User: What is the starting design, and how does it sit on its target?

Target, a bacterial GP-PDE domain-containing protein: MPHPFFDLRRPVVIGHRGSAGTQPENTLRSFEAALAQGAQILESDIHVSRDGVPVLLHDPCVDRVTPGRGEVSGLDWSALQKLDAAHRFEAADGTAPLRGRGIRIPSLEEAFEHFPDARFNLEIKCHDEAAIRATLDLVERFERSDRTLLAAGEDGIMKDLRAALARHPATPAMGASRGEIVAAIASALEGGPMPEGVMALQIPPSFADRPLATRELVEHAHANAVEVHVWTVDDLDEIAALLEKGVDGIVTDTPGRMAAWLARDERR

Starting design, an 84-residue minibinder: MKRYRYHIFVFLPDGGVLMLVFESELTPDDGDDFLDELLDFIRSYEDDLVGATVYIAYRDIDNPNRFPNKSYRVDEDGELVRLN

Computed backbone of the complex, before any changes:
Amino acid sequence: MPHPFFDLRRPVVIGHRGSAGTQPENTLRSFEAALAQGAQILESDIHVSRDGVPVLLHDPCVDRVTPGRGEVSGLDWSALQKLDAAHRFEAADGTAPLRGRGIRIPSLEEAFEHFPDARFNLEIKCHDEAAIRATLDLVERFERSDRTLLAAGEDGIMKDLRAALARHPATPAMGASRGEIVAAIASALEGGPMPEGVMALQIPPSFADRPLATRELVEHAHANAVEVHVWTVDDLDEIAALLEKGVDGIVTDTPGRMAAWLARDERR
Amino acid sequence: MKRYRYHIFVFLPDGGVLMLVFESELTPDDGDDFLDELLDFIRSYEDDLVGATVYIAYRDIDNPNRFPNKSYRVDEDGELVRLN
Repeated sequence: MPHPFFDLRRPVVIGHRGSAGTQPENTLRSFEAALAQGAQILESDIHVSRDGVPVLLHDPCVDRVTPGRGEVSGLDWSALQKLDAAHRFEAADGTAPLRGRGIRIPSLEEAFEHFPDARFNLEIKCHDEAAIRATLDLVERFERSDRTLLAAGEDGIMKDLRAALARHPATPAMGASRGEIVAAIASALEGGPMPEGVMALQIPPSFADRPLATRELVEHAHANAVEVHVWTVDDLDEIAALLEKGVDGIVTDTPGRMAAWLARDERR
Repeated sequence: MKRYRYHIFVFLPDGGVLMLVFESELTPDDGDDFLDELLDFIRSYEDDLVGATVYIAYRDIDNPNRFPNKSYRVDEDGELVRLN
């Protein structure tokens, strides 16, 4: 029986850091917009504060999106809460209409509280065993294993995550680390098995000018009960080509455009 | 007479990616002999590997239902350091 996380109509619209093309990335506002626009899954990234609070931010440092400076791991949650997470976000006309409006870096706990029914696809970006445990404890406390997918790009983090899960009551869906993705690609080329414990491959369209999200890879993944999600794709013609190859989901900065396009196609 | 076919992905610090195929009778269990052969092969394609991450994946000939993967970082001395 497939994990309940994947019990969705295909193709799956996945909001990259929420609706990052229209809202400040990885904010509650961005997640709200993505859901309203038709995203079925919210994609986000986990770091941990100095005092152990899991927070949603892509970079290890606050500098790119806030007026602050420094690593998330060097700042207490109370300091992170004060930073303007919309500070550098620009609207299509080049203005910054959301600056200074109280838009903050969310904690993972706040996101789970605000969006109790939403599916989250979360990448753990920090190599910290306490952060992994805190994340798993939140998944269990909010009873959301059925609506949560966890992955880590770095193999060391993924190893620790899988070890922690073996001893934790939470049962989220699981993605693939970079090494597991490489093994899956090699397996597809050689007719081998998928890596154990991988439920979804979350891959770019290509590596080094070579197509990666090919029909052959997708068919091999599906033969092994593994979903394929491709990131980050906003161009509708490219989305259409990937879906034609059997790709299950698209991670996009503009989930509203994709969802609207899909709704028009279905009427035909 | 076991001969392994390695799929190699090299992620360079500048964002470049190499995708290579390498055949050898050695496995990671052969220790430094394997690592030296692997590095020599990759160096025929790229001179400066410091800071790169190297992924290999291959079919386990003795257990064909397994497709092991190993990852390494190239340290400041140009040596492979195992990550997983």

Model: The binder lays four strands and nearby loops against the target's helical stretch from Arg178 to Glu190 and a loop bearing Phe207. Binder Phe9 and Ala57 meet target Val182, while binder Arg5 and His7 make polar contacts with target Glu190. All structures and binding effects here are computed predictions, not measurements.

User: Binder Arg59, in a loop, hydrogen-bonds to the backbone of target Glu190. What does arginine 59 to glutamine do?

Model: This mutant comes out behind in the prediction. Gln59 only grazes Glu190, probably because the shorter side chain cannot reach far enough to keep the bond.

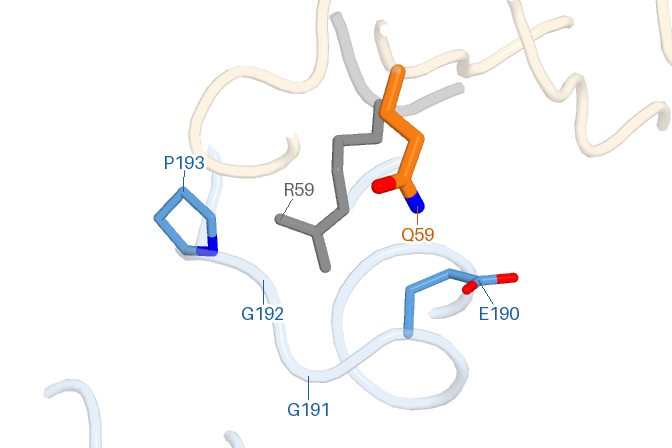
Arginine 59 to glutamine near target Glu190 and Gly191, with the old side chain gray, the new one orange and target residues blue. Here and below, any dashes link polar atoms that lie close in one sampled model; only those that persist from model to model count as bonds in the text.

User: What about arginine 59 to leucine, at that same backbone contact?

Model: It is predicted to be very damaging, and no reliable binding arrangement emerges. Leucine's side chain cannot donate a hydrogen bond, so both substitutions suggest a need for a long donor. Arg59 stays.

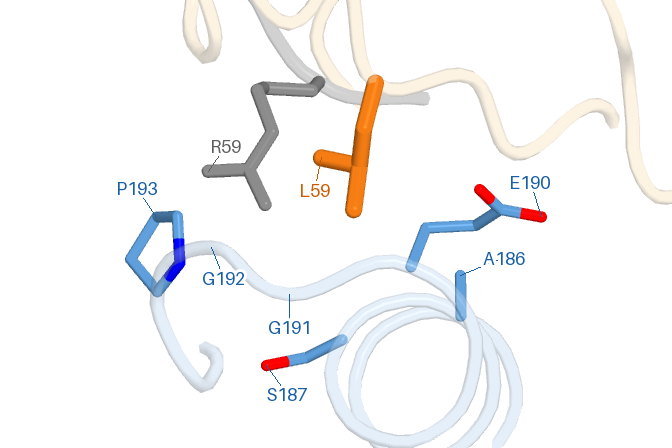
Arginine 59 to leucine, with target Ala186, Ser187 and Glu190 through Pro193.

User: On the first strand, binder Phe11 rests against target Arg178 and Phe207. How does phenylalanine 11 to glutamate fare?

Model: It is predicted to be tolerated, with no real gain, so it is not kept. Glu11 touches Phe207 but not Arg178, despite their opposite charges. New contacts from binder Val17 to target Ala208 and binder Ser71 to target Asp155 may offset the lost ring.

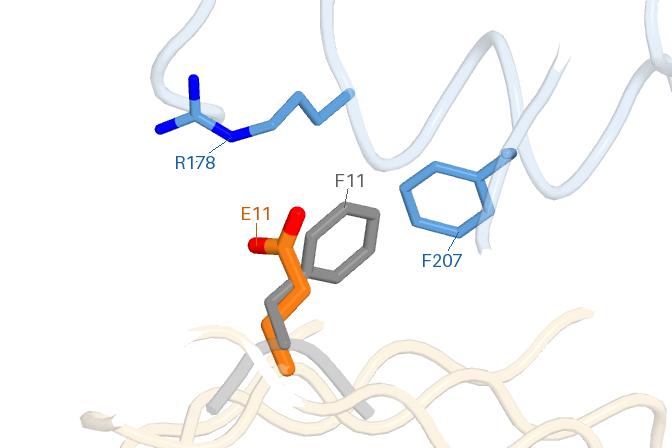
Phenylalanine 11 to glutamate beside target Arg178 and Phe207.

User: Binder Tyr55, on the third strand, lies against target Arg178, Gly179 and Val182 and hydrogen-bonds to Arg178. What happens with tyrosine 55 to phenylalanine?

Model: The mutant scores below the parent sequence. Phe55 keeps the same neighbours but loses the hydrogen bond, which suggests that the hydroxyl contributes something beyond the ring's packing.

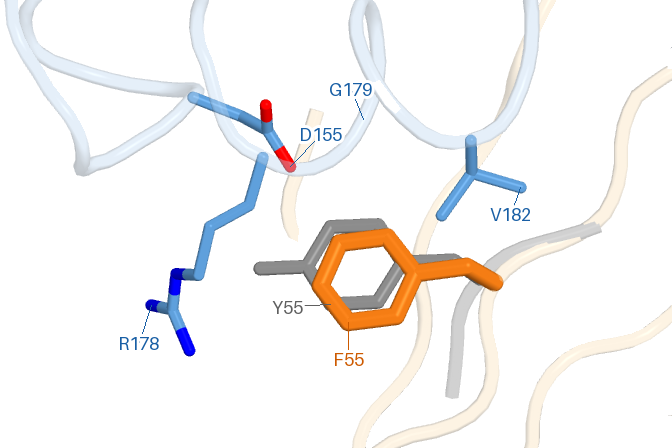
Tyrosine 55 to phenylalanine among target Asp155, Arg178, Gly179 and Val182.

User: Binder Phe67 reaches from a loop to cover target Ala186, Ser187 and Glu190. And phenylalanine 67 to leucine?

Model: That is predicted to diminish binding sharply. Leu67 has no stable contact with the target, and the binder shifts. Its Tyr55 swaps target Arg178 for Asp155 and its Arg59 forms a salt bridge with target Glu190, but His7 and Ala57 lose packing against the helix. The broad ring probably helps seat the binder in a way leucine cannot.

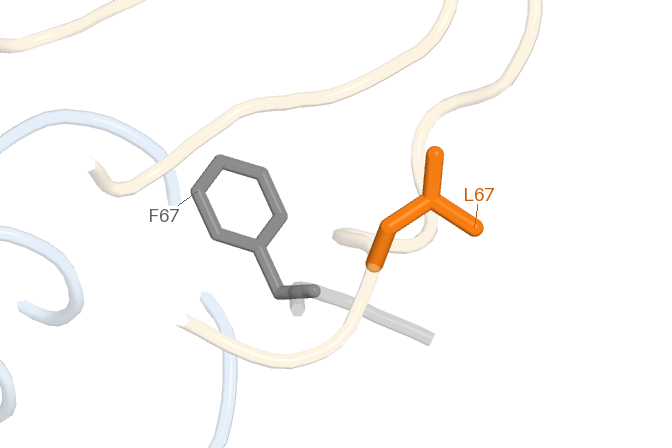
Phenylalanine 67 to leucine, with the old binder overlaid on the new pose and no target residue near enough to draw.

User: On the second strand, binder Met19 touches target Phe207 and Arg210. What comes of methionine 19 to phenylalanine?

Model: It comes out level in the prediction, so Met19 remains. Phe19 keeps both contacts and also reaches target Leu212. The site seems to accept either hydrophobic side chain without rewarding extra bulk.

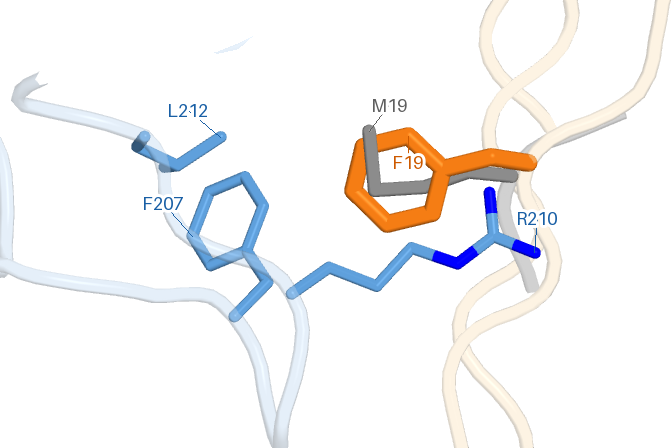
Methionine 19 to phenylalanine beside target Phe207, Arg210 and Leu212.

User: Binder Val17, on the same strand, just brushes target Ala208. What does valine 17 to glutamate do?

Model: It is predicted to boost binding greatly, and this mutant becomes the parent sequence. Glu17 lies against target Phe207 and Ala208 and hydrogen-bonds to the backbone of Ala208. Its extra length likely closes a gap, letting the carboxylate accept a bond from a backbone amide, which valine's side chain cannot do.

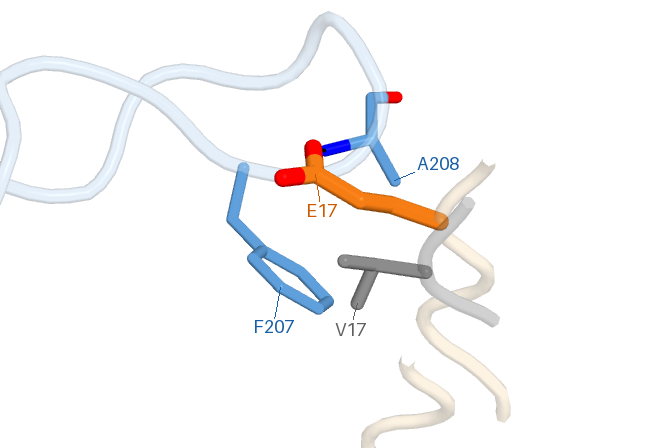
Valine 17 to glutamate next to target Phe207 and Ala208.

User: With Glu17 in place, how about tyrosine 55 to glutamate, where the binder's tyrosine meets target Arg178, Gly179 and Val182?

Model: This mutant scores far below the parent sequence, and its placement on the target is too uncertain to describe. Glutamate could in principle pair with Arg178, but it lacks the flat ring and brings negative charge near target Asp155. Together with the phenylalanine result, this suggests that both ring and hydroxyl matter.

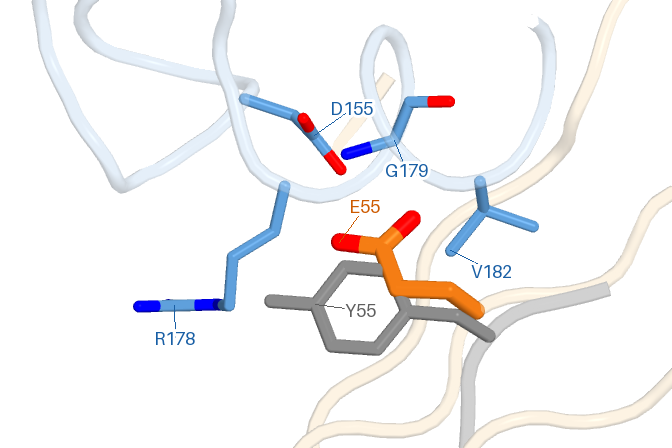
Tyrosine 55 to glutamate, with target Asp155, Arg178, Gly179 and Val182.

User: Binder Arg66, in a loop, makes only glancing contact with target Pro193. What is the effect of arginine 66 to tyrosine?

Model: The substitution is predicted to be severely damaging. Tyr66 settles on target Ala186 and hydrogen-bonds to its backbone, and binder Arg5 and Arg59 add contacts with target Glu190. However, binder Phe67 comes off target Ala186 and Ser187, and binder Ala57 off target Ala183. The new ring appears to displace a more valuable neighbour.

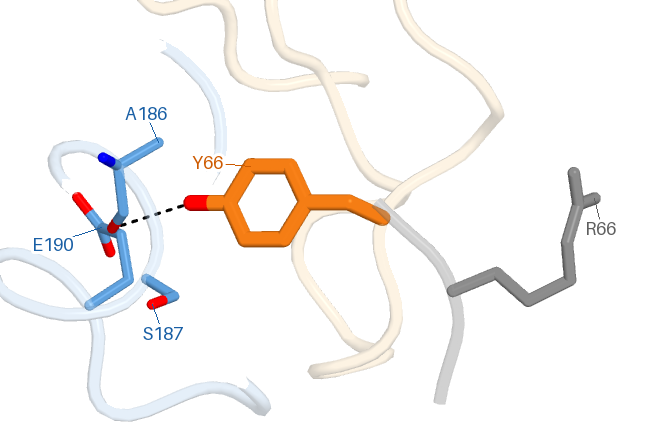
Arginine 66 to tyrosine near target Ala186, Ser187 and Glu190, with the old binder overlaid on the new pose.

User: In the current parent sequence, binder Met19 contacts target Phe207, Arg210 and Leu212. What about methionine 19 to glutamate?

Model: It comes out far behind in the prediction. Glu19 still touches Phe207 and forms a salt bridge with Arg210, but it loses Leu212, and binder Phe67 lets go of target Gly192 and Pro193. Since phenylalanine is tolerated here, hydrophobic contact probably matters more than a charge pair.

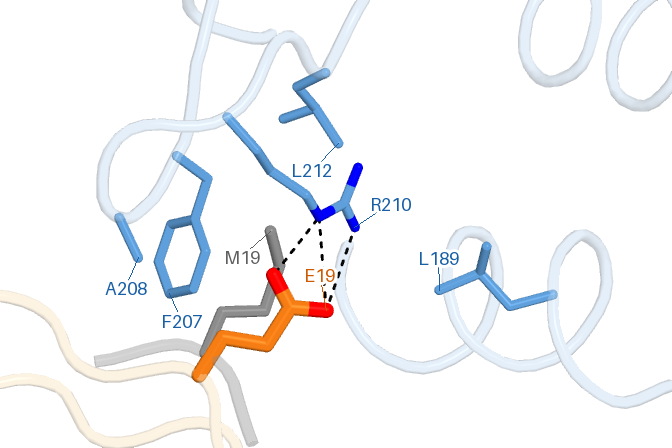
Methionine 19 to glutamate among target Leu189, Phe207, Ala208, Arg210 and Leu212.

User: Binder Asn69, on the fourth strand, sits against target Gly179 and Ala183. How does asparagine 69 to tyrosine do?

Model: It is predicted to be advantageous and joins Glu17 in the parent sequence. Tyr69 keeps both contacts and extends to target Asp155 and Glu180. Binder Tyr55 moves its hydrogen bond from target Arg178 to Asp155, while binder Ala57 loses target Ala183 and binder Phe67 loses target Gly192. Glycine and alanine leave a flat patch on the helix, which a ring plausibly covers better than a small amide.

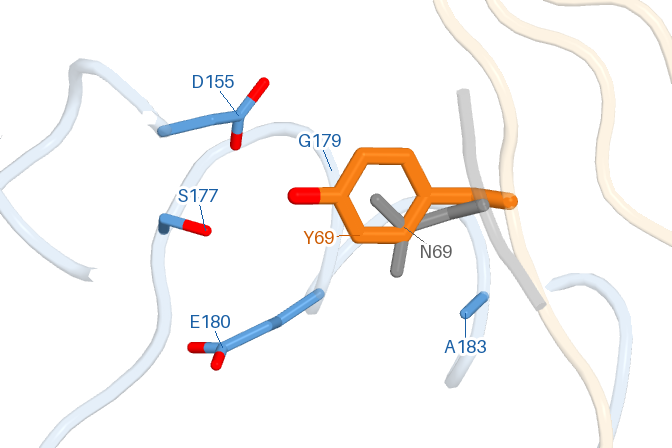
Asparagine 69 to tyrosine, with target Asp155, Ser177, Gly179, Glu180 and Ala183.

User: Binder Phe9, on the first strand, nestles against target Val182, Ile185 and Phe207. What follows from phenylalanine 9 to methionine?

Model: The mutant scores about even with the parent sequence and is not adopted. Met9 holds Val182 and Phe207 but misses Ile185. Binder Tyr55 and Phe67 lose some contacts, while Ala57 and Arg59 gain others. Those changes may cancel, and methionine seems hydrophobic enough for the spot.

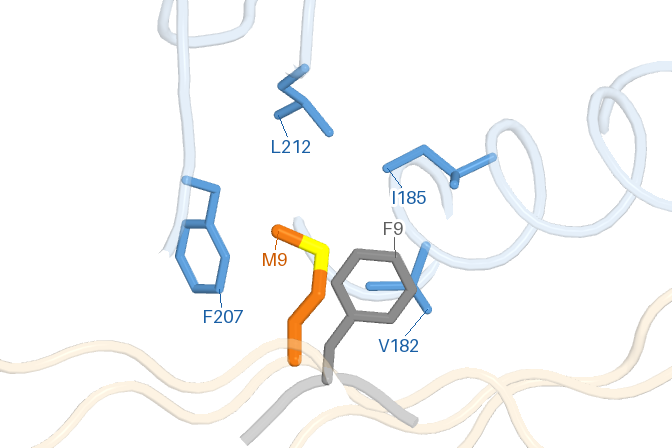
Phenylalanine 9 to methionine among target Val182, Ile185, Phe207 and Leu212.

User: Asn84, at the binder's C-terminus, has no lasting contact with the target. And asparagine 84 to histidine?

Model: It is predicted to leave binding much the same, so Asn84 stays. His84 reaches target Asp155, and binder Met19 and Ala57 pick up target Leu212 and Ala183, respectively. The contacts do not explain why no gain follows.

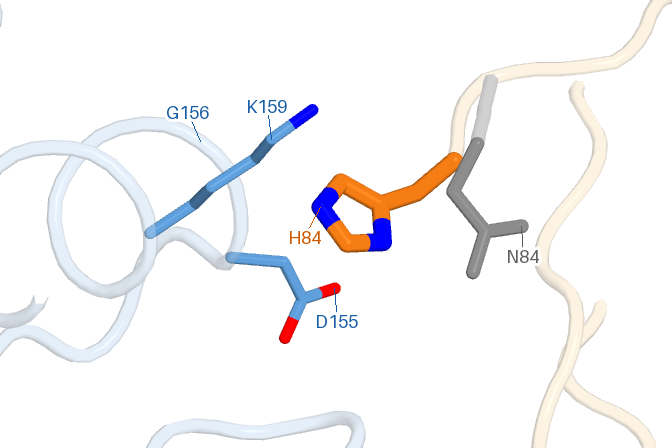
Asparagine 84 to histidine near target Asp155, Gly156 and Lys159.

User: Binder Ile56, on the third strand, does not engage the target. What does isoleucine 56 to valine do?

Model: It comes out even in the prediction and is not carried forward. Val56 also stays clear of the target. Side chains alternate sides along a strand, so this one probably points away, between the target-facing Tyr55 and Ala57.

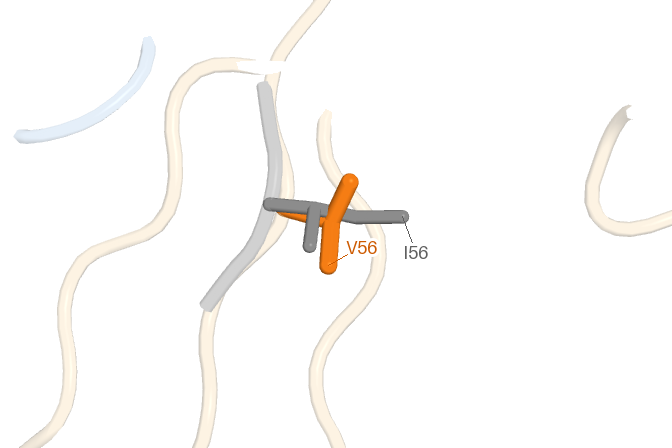
Isoleucine 56 to valine, with no target residue within drawing range.

User: Binder Leu20, on the second strand, makes no regular contact with the target. How about leucine 20 to alanine?

Model: It is predicted to be tolerated without benefit, so Leu20 remains. Ala20 is likewise out of contact, which likely explains the result, though this says little about the binder's own stability.

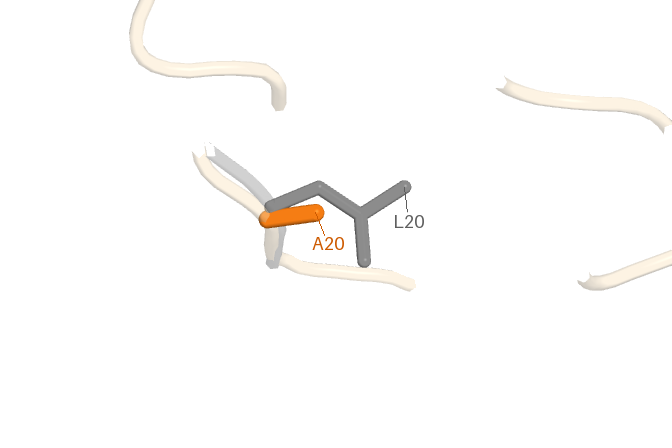
Leucine 20 to alanine, with no target residue close enough to show.

User: Which design is best overall?

Model: The one combining valine 17 to glutamate with asparagine 69 to tyrosine. It comes out far ahead of the starting design in the prediction, and its interface is modelled with confidence.

Final design: MKRYRYHIFVFLPDGGELMLVFESELTPDDGDDFLDELLDFIRSYEDDLVGATVYIAYRDIDNPNRFPYKSYRVDEDGELVRLN

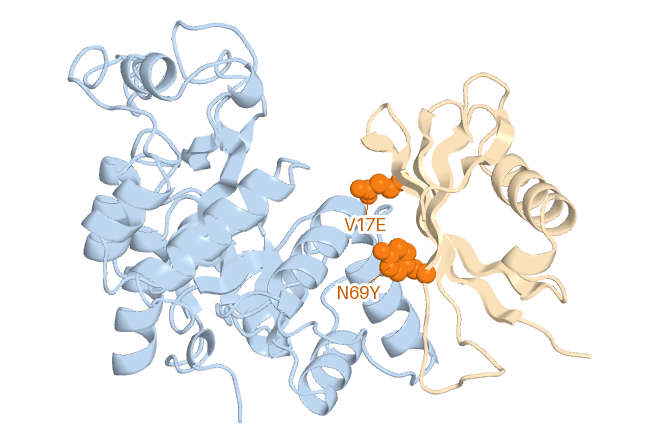
The whole final complex, with the target pale blue, the binder pale orange and the changed side chains, Glu17 and Tyr69, as orange spheres.

User: So what does this target want from a binder?

Model: The predictions favor aromatic rings along the target helix: binder Tyr69 over Gly179 and Ala183, Phe67 over Ala186 and Ser187, and Tyr55 against Arg178 and Val182, with its hydroxyl available for a hydrogen bond. Around target Phe207, they favor hydrophobic side chains at binder positions 9 and 19, where methionine and phenylalanine both serve, while position 11 is more forgiving.

They also favor long polar side chains that reach the target's backbone, with binder Glu17 bonding to Ala208 and Arg59 to Glu190. Binder Arg5 and His7 also engage Glu190, though neither is varied here.

What they argue against is glutamate at binder position 19 or 55, even with a target arginine nearby, glutamine or leucine at 59, leucine at 67, and a ring at 66 that competes with Phe67.